The target is a Tir chaperone protein (CesT) family protein from Comamonadaceae, and the sequence shown may be one domain of it.

Target sequence: MASLNHAGFAGYALRARLDPGAPRADGSVALVFDGNMHVLLHPAGRGDIVLEAQVRALPIASLLADDAIMDALAVAGQRPPLDADYLVLSPDEDRLMLQLRVGAAASADEFEVALGRFLDSLTSWRAHFRVL

Starting nanobody, numbered sequentially along the chain: QVQLVETGGGLVQPGGSLRLSCTASGFSLRYTASTWYRQAPGKQRELVAVILYFGDLENYTDSVRGRFTISRDNTKNMVYLQMNSLKPEDTAVYYCNVGGSSSWGQGTQVTVSS

Co-folded model of the target and the binder:
């Protein structure tokens, strides 16, 4: 079982007085921001963290899901080049997710900045798709 | 941490062919969409082609459908764009991308001119 071991996150969590709770069975940790932004922190190779959150559920009909994916990628290509976050499908391909990889060497300050930008990006995507 | 390197661009005559290659590194590409975009001078970057990791979605913008083919080699983390029947309006800098990331490589120039 992979475990979350990231000094920047640990320093951020201590400074922010976060108690992330017990890791999930896959080693990930769940945080909630503003009551409705659920962010998973996944352990990744070489001590990195991947931040992950749901943008939207995808339609069941495959043509509508494909259209949603194409529309999201067309919009993403016109975004300013500010952050390295990216869209993925959930493993069962029924949800569009946002991810950001945060390197193992990130400081607490760098982690906080990356998280803040990730949450801003998530909010923008959710507003684009008009989901709450 | 994500690095994208595009190669294979060049100058060709109308009707010619080129094959673009993209190396992506710095994370697993599983469950991500690999994409090609292009940007002509003075225009917005536009989506050209999409392929999912398992190949269960492969799609194109209308202007290239039937002429361009996206493919991937998952063992090498490589993505390709085969461009056939090239037209002057295909002239652009071509960029690969993963998951619509805001991180971009330098791209590779494709020029279609007689």
């Amino acid at each position: 079982m992979a475990s979350l071991n990231h000094a920047g996150f640990a320093g951020y969590a201590l400074r922010a007085r976060l108690d992330p709770g017990a890791p999930r069975a896959d080693g990930s940790v769940a945080l909630v921001f503003d009551g409705n932004m659920h962010v998973l922190l996944h352990p990744a190779g070489r001590g990195d963290i991947v931040l992950e959150a749901q943008v939207r559920a995808l339609p069941i009909a495959s043509l509508l899901a494909d259209d949603a994916i194409m529309d999201a990628l067309a919009v993403a290509g016109q975004r300013p080049p500010l952050d390295a976050d990216y869209l993925v499908l959930s493993p069962d391909e029924d949800r569009l997710m946002l991810q950001l990889r945060v390197g193992a060497a990130a400081s607490a300050d760098e982690f906080e900045v990356a998280l803040g930008r990730f949450l801003d990006s998530l909010t923008s995507w959710r507003a684009h798709f008009r989901v709450l | 941490q994500v690095q994208l390197v595009e190669t294979g661009g060049g100058l060709v005559q109308p009707g010619g062919s080129l094959r673009l290659s993209c190396t992506a590194s710095g994370f697993s590409l599983r469950y991500t969409a690999s994409t090609w975009y292009r940007q002509a001078p003075g225009k917005q970057r536009e989506l050209v082609a999409v392929i999912l990791y398992f190949g269960d979605l492969e799609n194109y913008t209308d202007s290239v459908r039937g002429r361009f083919t996206i493919s991937r080699d998952n063992t090498k983390n490589m993505v390709y764009l085969q461009m056939n029947s090239l037209k002057p309006e295909d002239t652009a800098v071509y960029y690969c991308n993963v998951g619509g990331s805001s991180s971009w490589g330098q791209g590779t120039q494709v020029t279609v001119s007689s």

The structures and binding effects described here are plausible, but all of them are computed predictions, not measurements.

## Design 1: F27R/G100I

This design is a far poorer predicted binder than the starting sequence, which stays the parent sequence. In the parent, Phe27 in CDR1 packs against the target's Tyr86 and Arg101, while Gly100 in CDR3 uses its backbone to hydrogen-bond to the target's Arg79. The model cannot place the variant reliably, so its new contacts cannot be read. One possible factor is charge: Arg27 would bring a positive side chain towards the target's Arg101. The two replacements are not separated here.

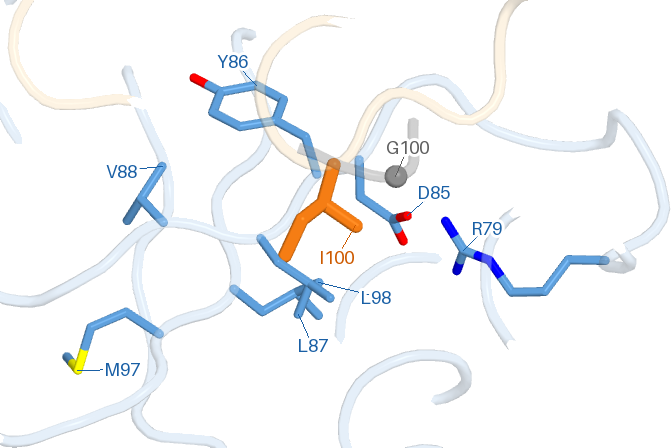
G100I laid onto the starting design's pose, with the old side chain in gray, the new one in orange and target residues in blue, including Arg79, Tyr86 and Leu87. Throughout, dashed lines are the polar contacts of just the one model drawn; the discussion ignores those that don't recur across predictions.

## Design 2: G26R/A33V

With these two CDR1 replacements, the modelled interaction gets weaker, and the parent sequence is unchanged. Gly26 hardly meets the target, but Arg26 comes close to the target's Arg46, and two positive charges would be expected to repel. Val33 still packs on the target's Leu73, as Ala33 does. Elsewhere, Phe27 loses its contact with the target's Arg101, Gln44 its packing on Gln78, and Leu57 its packing on Ile69.

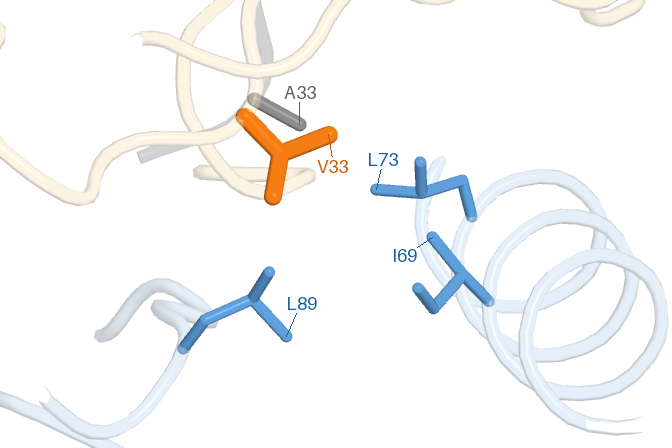
A33V beside the target's Ile69, Leu73 and Leu89.

## Design 3: G26Y/D56N

Computed binding stays about level, so this design is not carried forward. In the parent sequence, Asp56 in CDR2 lies near the target's Glu93, negative beside negative. Asn56 is neutral and hydrogen-bonds to Glu93, which plausibly eases that repulsion. Tyr26, however, finds no lasting contact with the target, and Ser102 in CDR3 loses its hydrogen bond to the target's Arg79. The local improvement at position 56 comes with no overall predicted gain.

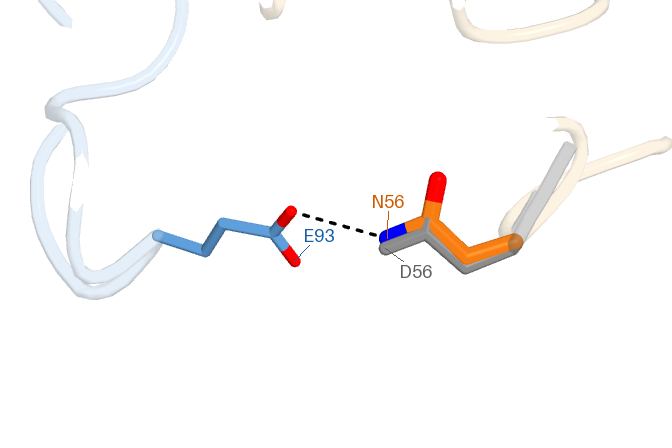
D56N facing the target's Glu93.

## Design 4: L52M/D56R

This pair of CDR2 replacements is predicted to bind better, and the design becomes the new parent sequence. Met52 keeps the packing on the target's Leu89 that Leu52 had. The larger change is at position 56, where Arg56 forms salt bridges with the target's Asp66 and Glu93 and also packs on Glu93. Swapping a negative side chain for a positive one between two acidic residues is a likely source of the gain, although Met52 arrives at the same time and its share is unknown. The contact between Phe27 and the target's Arg101 is lost.

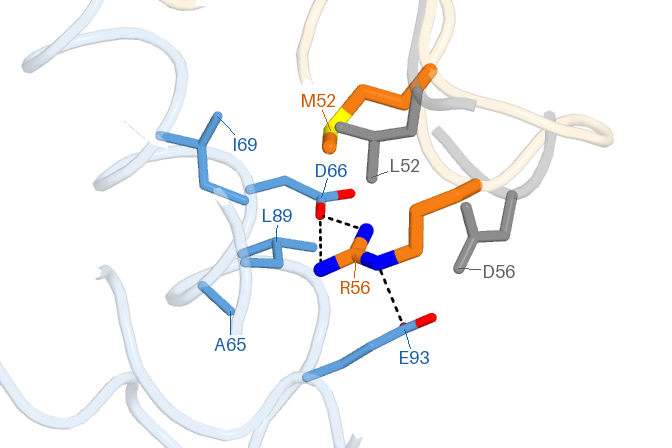
L52M and D56R near the target's Asp66, Ile69, Leu89 and Glu93.

## Design 5: M52L/R56G

Computed binding goes down, and the parent sequence keeps Met52 and Arg56. Leu52 packs on the target's Leu89 just as Met52 does. Gly56 has no side chain to reach the target, so the salt bridges with Asp66 and Glu93 disappear. Losing that charge pairing probably accounts for at least part of the predicted loss, but the return to Leu52 could also contribute.

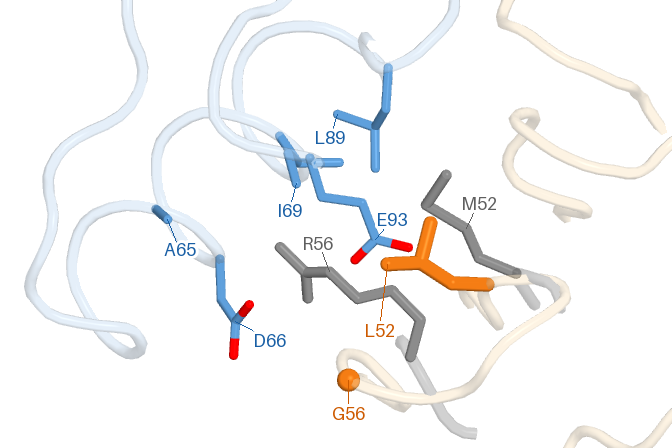
M52L and R56G near the target's Asp66, Leu89 and Glu93.

## Design 6: V50I/G99T

A large predicted loss follows from this combination, which is set aside. Val50 in CDR2 packs on Met70 and Leu73 of a target helix. Gly99 in CDR3 pairs backbone to backbone with Leu87 on a target strand. The variant's placement is too uncertain to show what replaces these contacts. Both new side chains are bulkier than the old ones, so crowding is a reasonable guess, but the design cannot say at which position.

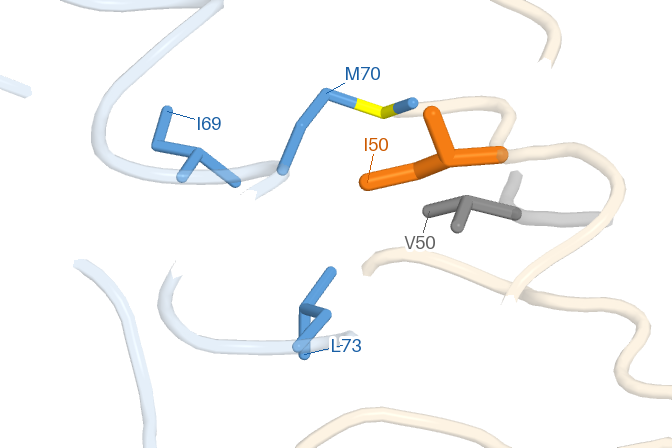
V50I against the target's Ile69, Met70 and Leu73.

## Design 7: R56G/G99L

This design is predicted to bind far worse than the parent sequence, which again stays in place. Gly56 gives up the charged side chain that pairs with the target's Asp66 and Glu93, and Leu99 puts a bulky side chain where Gly99 pairs with the backbone of the target's Leu87. No reliable placement emerges. R56G has already appeared beside M52L with a smaller predicted loss, which suggests that G99L adds harm of its own, perhaps through its size.

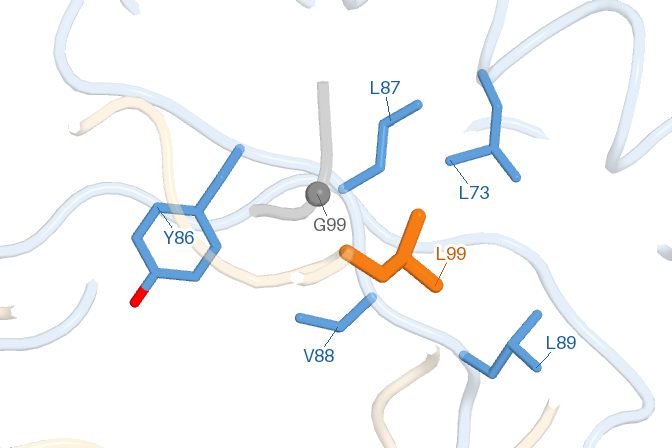
G99L among the target's Leu73, Leu87, Val88 and Leu89.

## Design 8: Y31A/G99F

The modelled interaction gets much weaker, and the parent sequence carries on unchanged. Tyr31 in CDR1 shares a backbone hydrogen bond with the target's Leu89 and packs on Pro91; Ala31 keeps no lasting contact. Phe99 does pack on the target's Leu73, Leu87, Val88 and Leu89, but the whole binder shifts. Gly100 takes over the backbone pairing with Leu87, and Ser102 moves onto Ala84, while Phe27 leaves Tyr86 and Ala33 leaves Leu73. Phe99 is probably too large for the parent's arrangement, so its new contacts come at the cost of others.

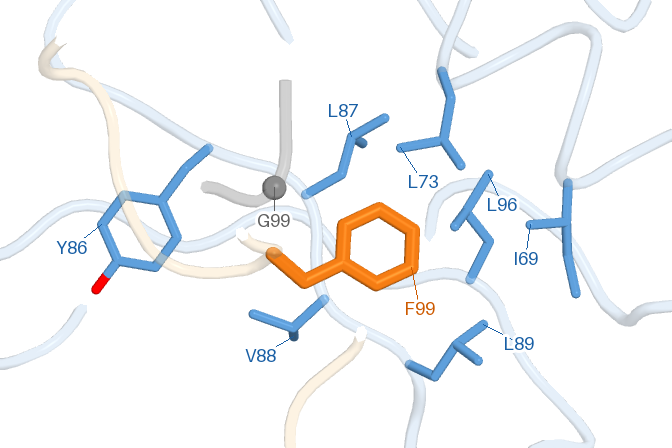
G99F among the target's Leu73, Leu87, Val88 and Leu89.

## Design 9: F54G/G100F

Here too there is a large predicted loss, and the design is dropped. Position 54 in CDR2 has no lasting target contact with either Phe or Gly. Phe100 packs on the target's Leu73, Ala76, Tyr86 and Leu87, but the backbone bond from Gly100 to Arg79 is gone. So are the backbone pairings of Tyr31 with Leu89 and Gly99 with Leu87. The contacts point towards the bulk of Phe100 as the likelier problem, though F54G is not tested separately.

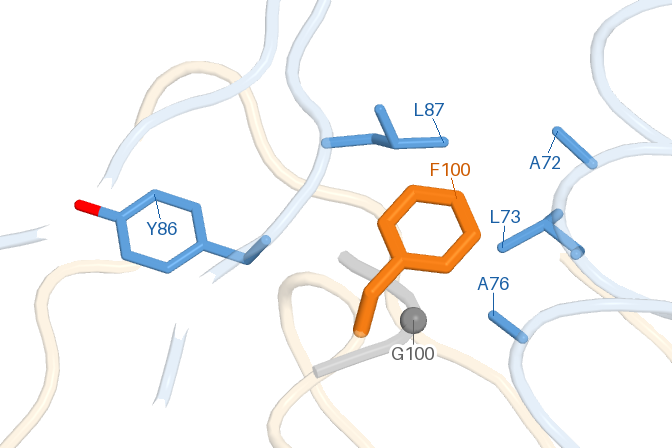
G100F among the target's Leu73, Ala76, Tyr86 and Leu87.

## Design 10: L57G/G100R

This is a far poorer predicted binder, so the parent sequence holds. Leu57 in CDR2 packs on the target's helix residues Asp66 and Ile69, a contact that Gly57 has no side chain to make. Gly100 hydrogen-bonds through its backbone to the target's Arg79, and Arg100 would add a second positive charge nearby. That may be unfavorable, but the model settles on no dependable placement, and the two effects remain mixed.

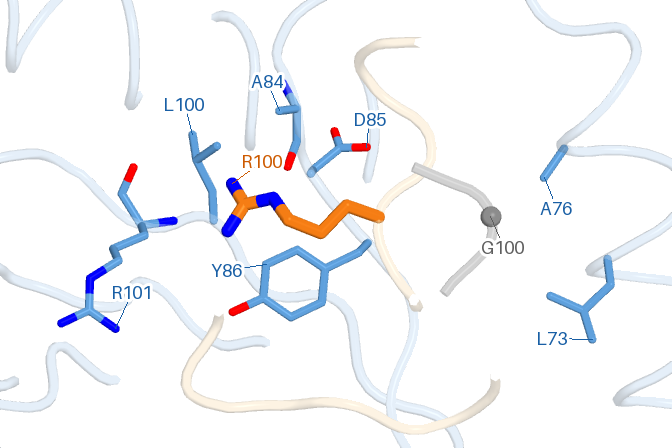
G100R laid onto the parent design's pose, near the target's Leu73, Ala76, Asp85 and Tyr86.

## Design 11: F27Y/T32N

With these CDR1 replacements, computed binding goes down, and neither is kept. Phe27 packs on the target's Tyr86, but Tyr27 makes no lasting contact. Thr32 packs on Val88, whereas Asn32 only grazes Tyr86, Leu87 and Val88. A more polar side chain is probably a poor match for Val88. Ser102 gains a backbone pairing with Asp83 and packs on it, while Tyr31 loses its packing on Pro91.

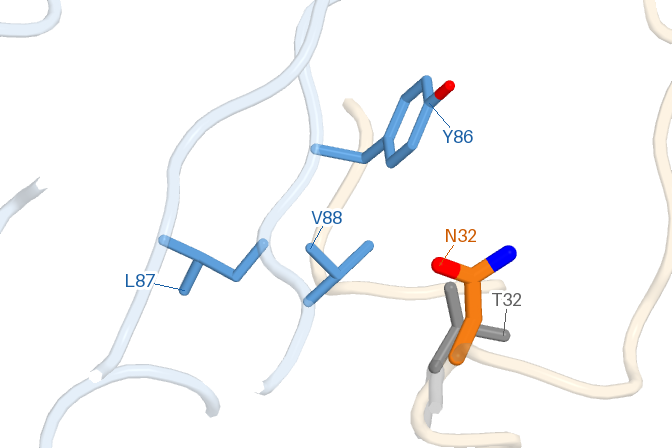
T32N beside the target's Tyr86, Leu87 and Val88.

## Design 12: Y31V/R56Y

The predicted loss is large, and the parent sequence is retained. Val31 preserves the backbone pairing with the target's Leu89 and packs on that residue, but no longer reaches Pro91. Tyr56 makes no lasting contact, so the salt bridges to Asp66 and Glu93 vanish. Tyrosine lacks arginine's positive charge, which plausibly matters beside two acidic residues. Ala33 also loses its packing on Leu73, and Leu57 its packing on Ile69.

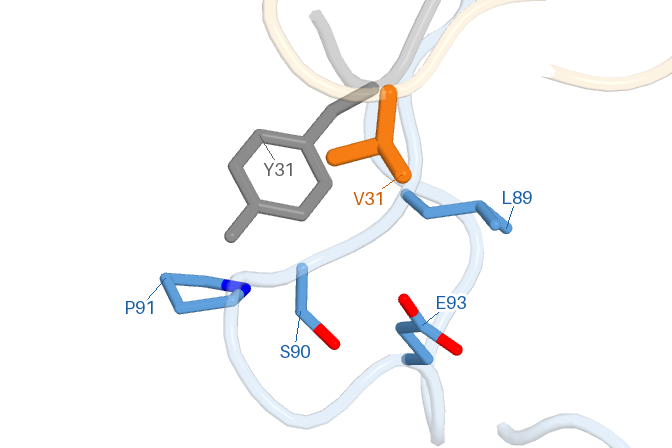
Y31V near the target's Leu89, Pro91 and Glu93.

## Design 13: V50I/G99Y

This design is predicted to bind far worse, and the parent sequence does not change. Val50 normally packs on the target's Met70 and Leu73, and Gly99 pairs with the backbone of Leu87. No trustworthy placement shows what Ile50 and Tyr99 do instead. Tyr99 is much larger than glycine, so crowding is again plausible. V50I has appeared only alongside changes at Gly99, so its own effect stays unknown.

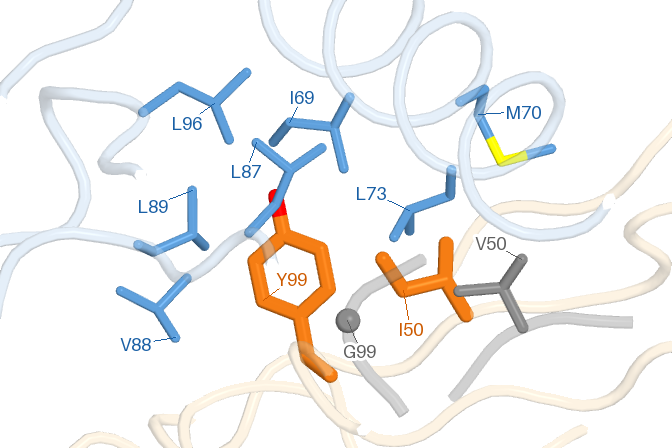
V50I and G99Y among the target's Met70, Leu73, Leu87 and Val88.

## Design 14: T32V/S102T

This design is a better predicted binder, and it replaces the parent sequence. Val32 packs on the target's Val88, as Thr32 does, but without a polar hydroxyl. In CDR3, Ser102 hydrogen-bonds to Arg79 and to the backbone of Asp83, and packs on Pro81. Thr102 gives up those hydrogen bonds, makes one to the backbone of Ala84, and packs on Arg79, Pro80 and Pro81. Tyr31 also gains packing on Glu93. The additional nonpolar surface at both positions may explain the gain, but their shares cannot be divided.

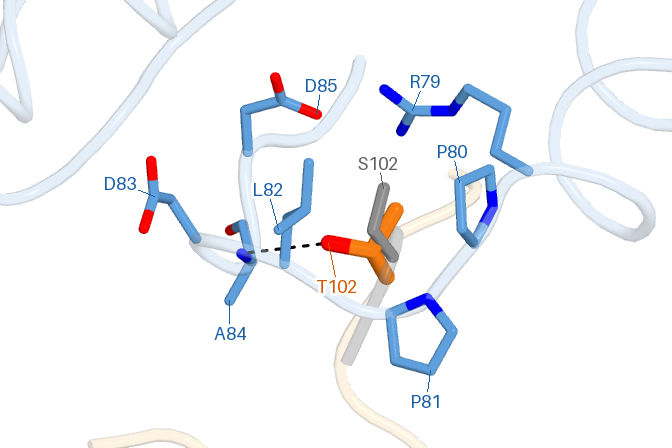
S102T near the target's Arg79, Pro80, Pro81 and Ala84.

## Design 15: L57N/G99M

Against the new parent sequence, the modelled interaction gets much weaker, and the design is not kept. Asn57 loses the packing that Leu57 has on the target's Asp66 and Ile69. Met99 packs on Leu73, Leu87, Val88 and Leu89, yet Gly99's backbone pairing with Leu87 is lost, as are Tyr31's contacts with Leu89 and Pro91. The bulk of Met99 may displace CDR1, although L57N could account for part of the loss.

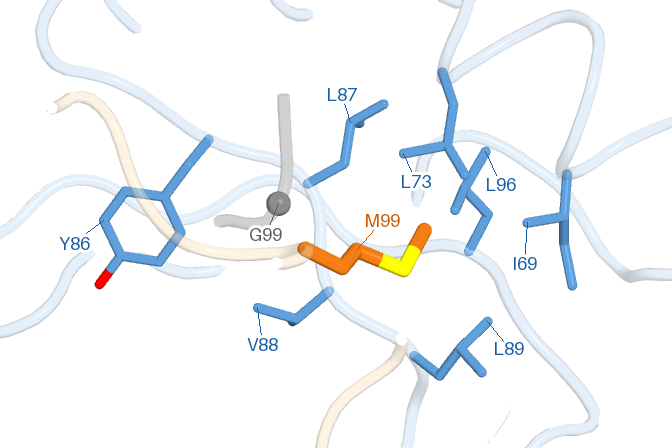
G99M among the target's Leu73, Leu87, Val88 and Leu89.

## Design 16: T35V/G100R

Computed binding falls sharply, leaving the parent sequence as it is. Thr35 in CDR1 packs on the target's Leu73, and Gly100 bonds through its backbone to Arg79. With no dependable placement for the variant, the contacts do not explain the result. Placing Arg100 near the positively charged Arg79 is one plausible cause, and the effect of T35V by itself is unknown.

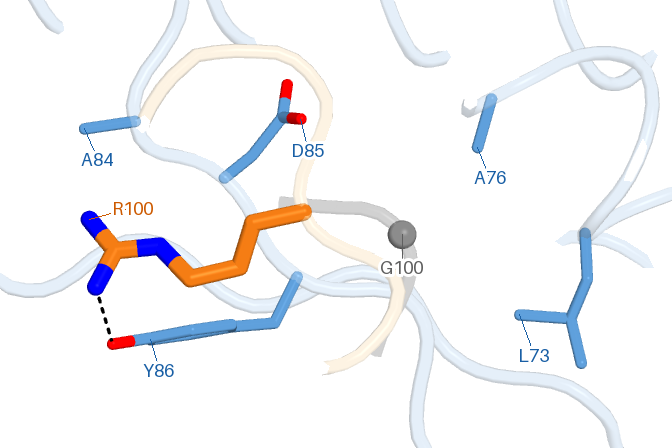
G100R near the target's Leu73, Ala76, Asp85 and Tyr86.

## Design 17: Y31G/S101K

This pair is predicted to bind worse, and the parent sequence stands. Gly31 keeps the backbone pairing with the target's Leu89, but the packing of Tyr31 on Leu89, Pro91 and Glu93 is lost along with its side chain. Lys101 in CDR3 gains a hydrogen bond to the backbone of Ala84 and packs on Tyr86, where Ser101 makes only slight contact. These additions do not offset the predicted loss, which probably owes something to the missing aromatic ring.

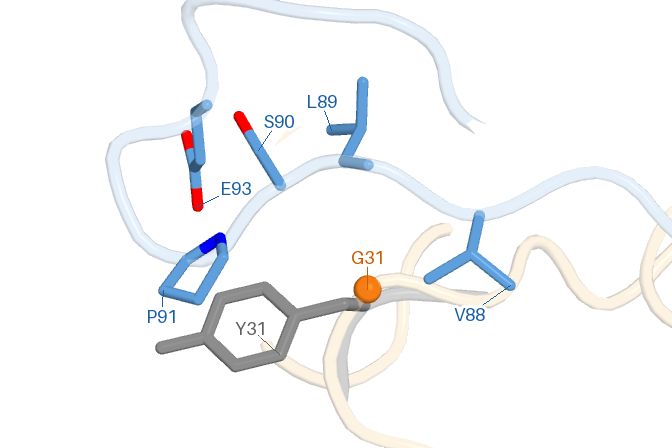
Y31G near the target's Leu89, Pro91 and Glu93.

## The best predicted design

The best design overall is the one with T32V/S102T added to L52M/D56R. It is a far better predicted binder than the starting sequence, with a confidently modelled interface.

Final sequence: QVQLVETGGGLVQPGGSLRLSCTASGFSLRYVASTWYRQAPGKQRELVAVIMYFGRLENYTDSVRGRFTISRDNTKNMVYLQMNSLKPEDTAVYYCNVGGSTSWGQGTQVTVSS

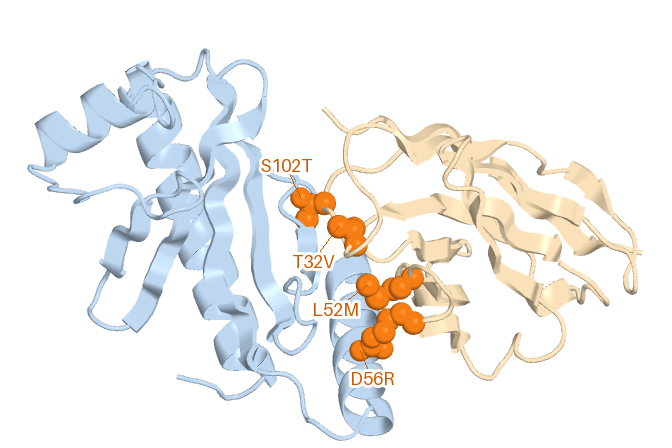
The whole final complex, with the target in pale blue, the binder in pale orange and the side chains that differ from the start as orange spheres.

## What this target wants from a binder

The predictions favor a nanobody that meets the target's acidic patch with positive charge. Position 56 sits between Asp66 and Glu93: arginine there accompanies a predicted gain, while glycine and tyrosine lose the salt bridges and appear only in poorer designs. Asparagine, tried before arginine, leaves computed binding level.

They also favor keeping CDR3 slim at Gly99 and Gly100, whose backbones bond to Leu87 and Arg79. Every design with a larger side chain at either position shows a large predicted loss, even when that side chain gains nonpolar contacts. Each also carries a second replacement, so the pattern is strong but not isolated.

In CDR1, tyrosine suits position 31, where it pairs with Leu89 and packs on Pro91 and Glu93; alanine, valine and glycine all appear in poorer designs. Next to Val88, position 32 seems to prefer valine to asparagine. Threonine at position 102 fits well against Arg79 and the neighboring prolines. These preferences also come from paired replacements.

Nonpolar side chains at positions 50, 52 and 57 cover Met70, Leu73, Leu89 and Ile69. Methionine at 52 is part of the best design, but its separate value is unsettled, as are the effects of changing Val50 or Leu57. Finally, the predictions advise against arginine at position 26, near the target's Arg46, and give no support for replacing Phe27 with arginine or tyrosine.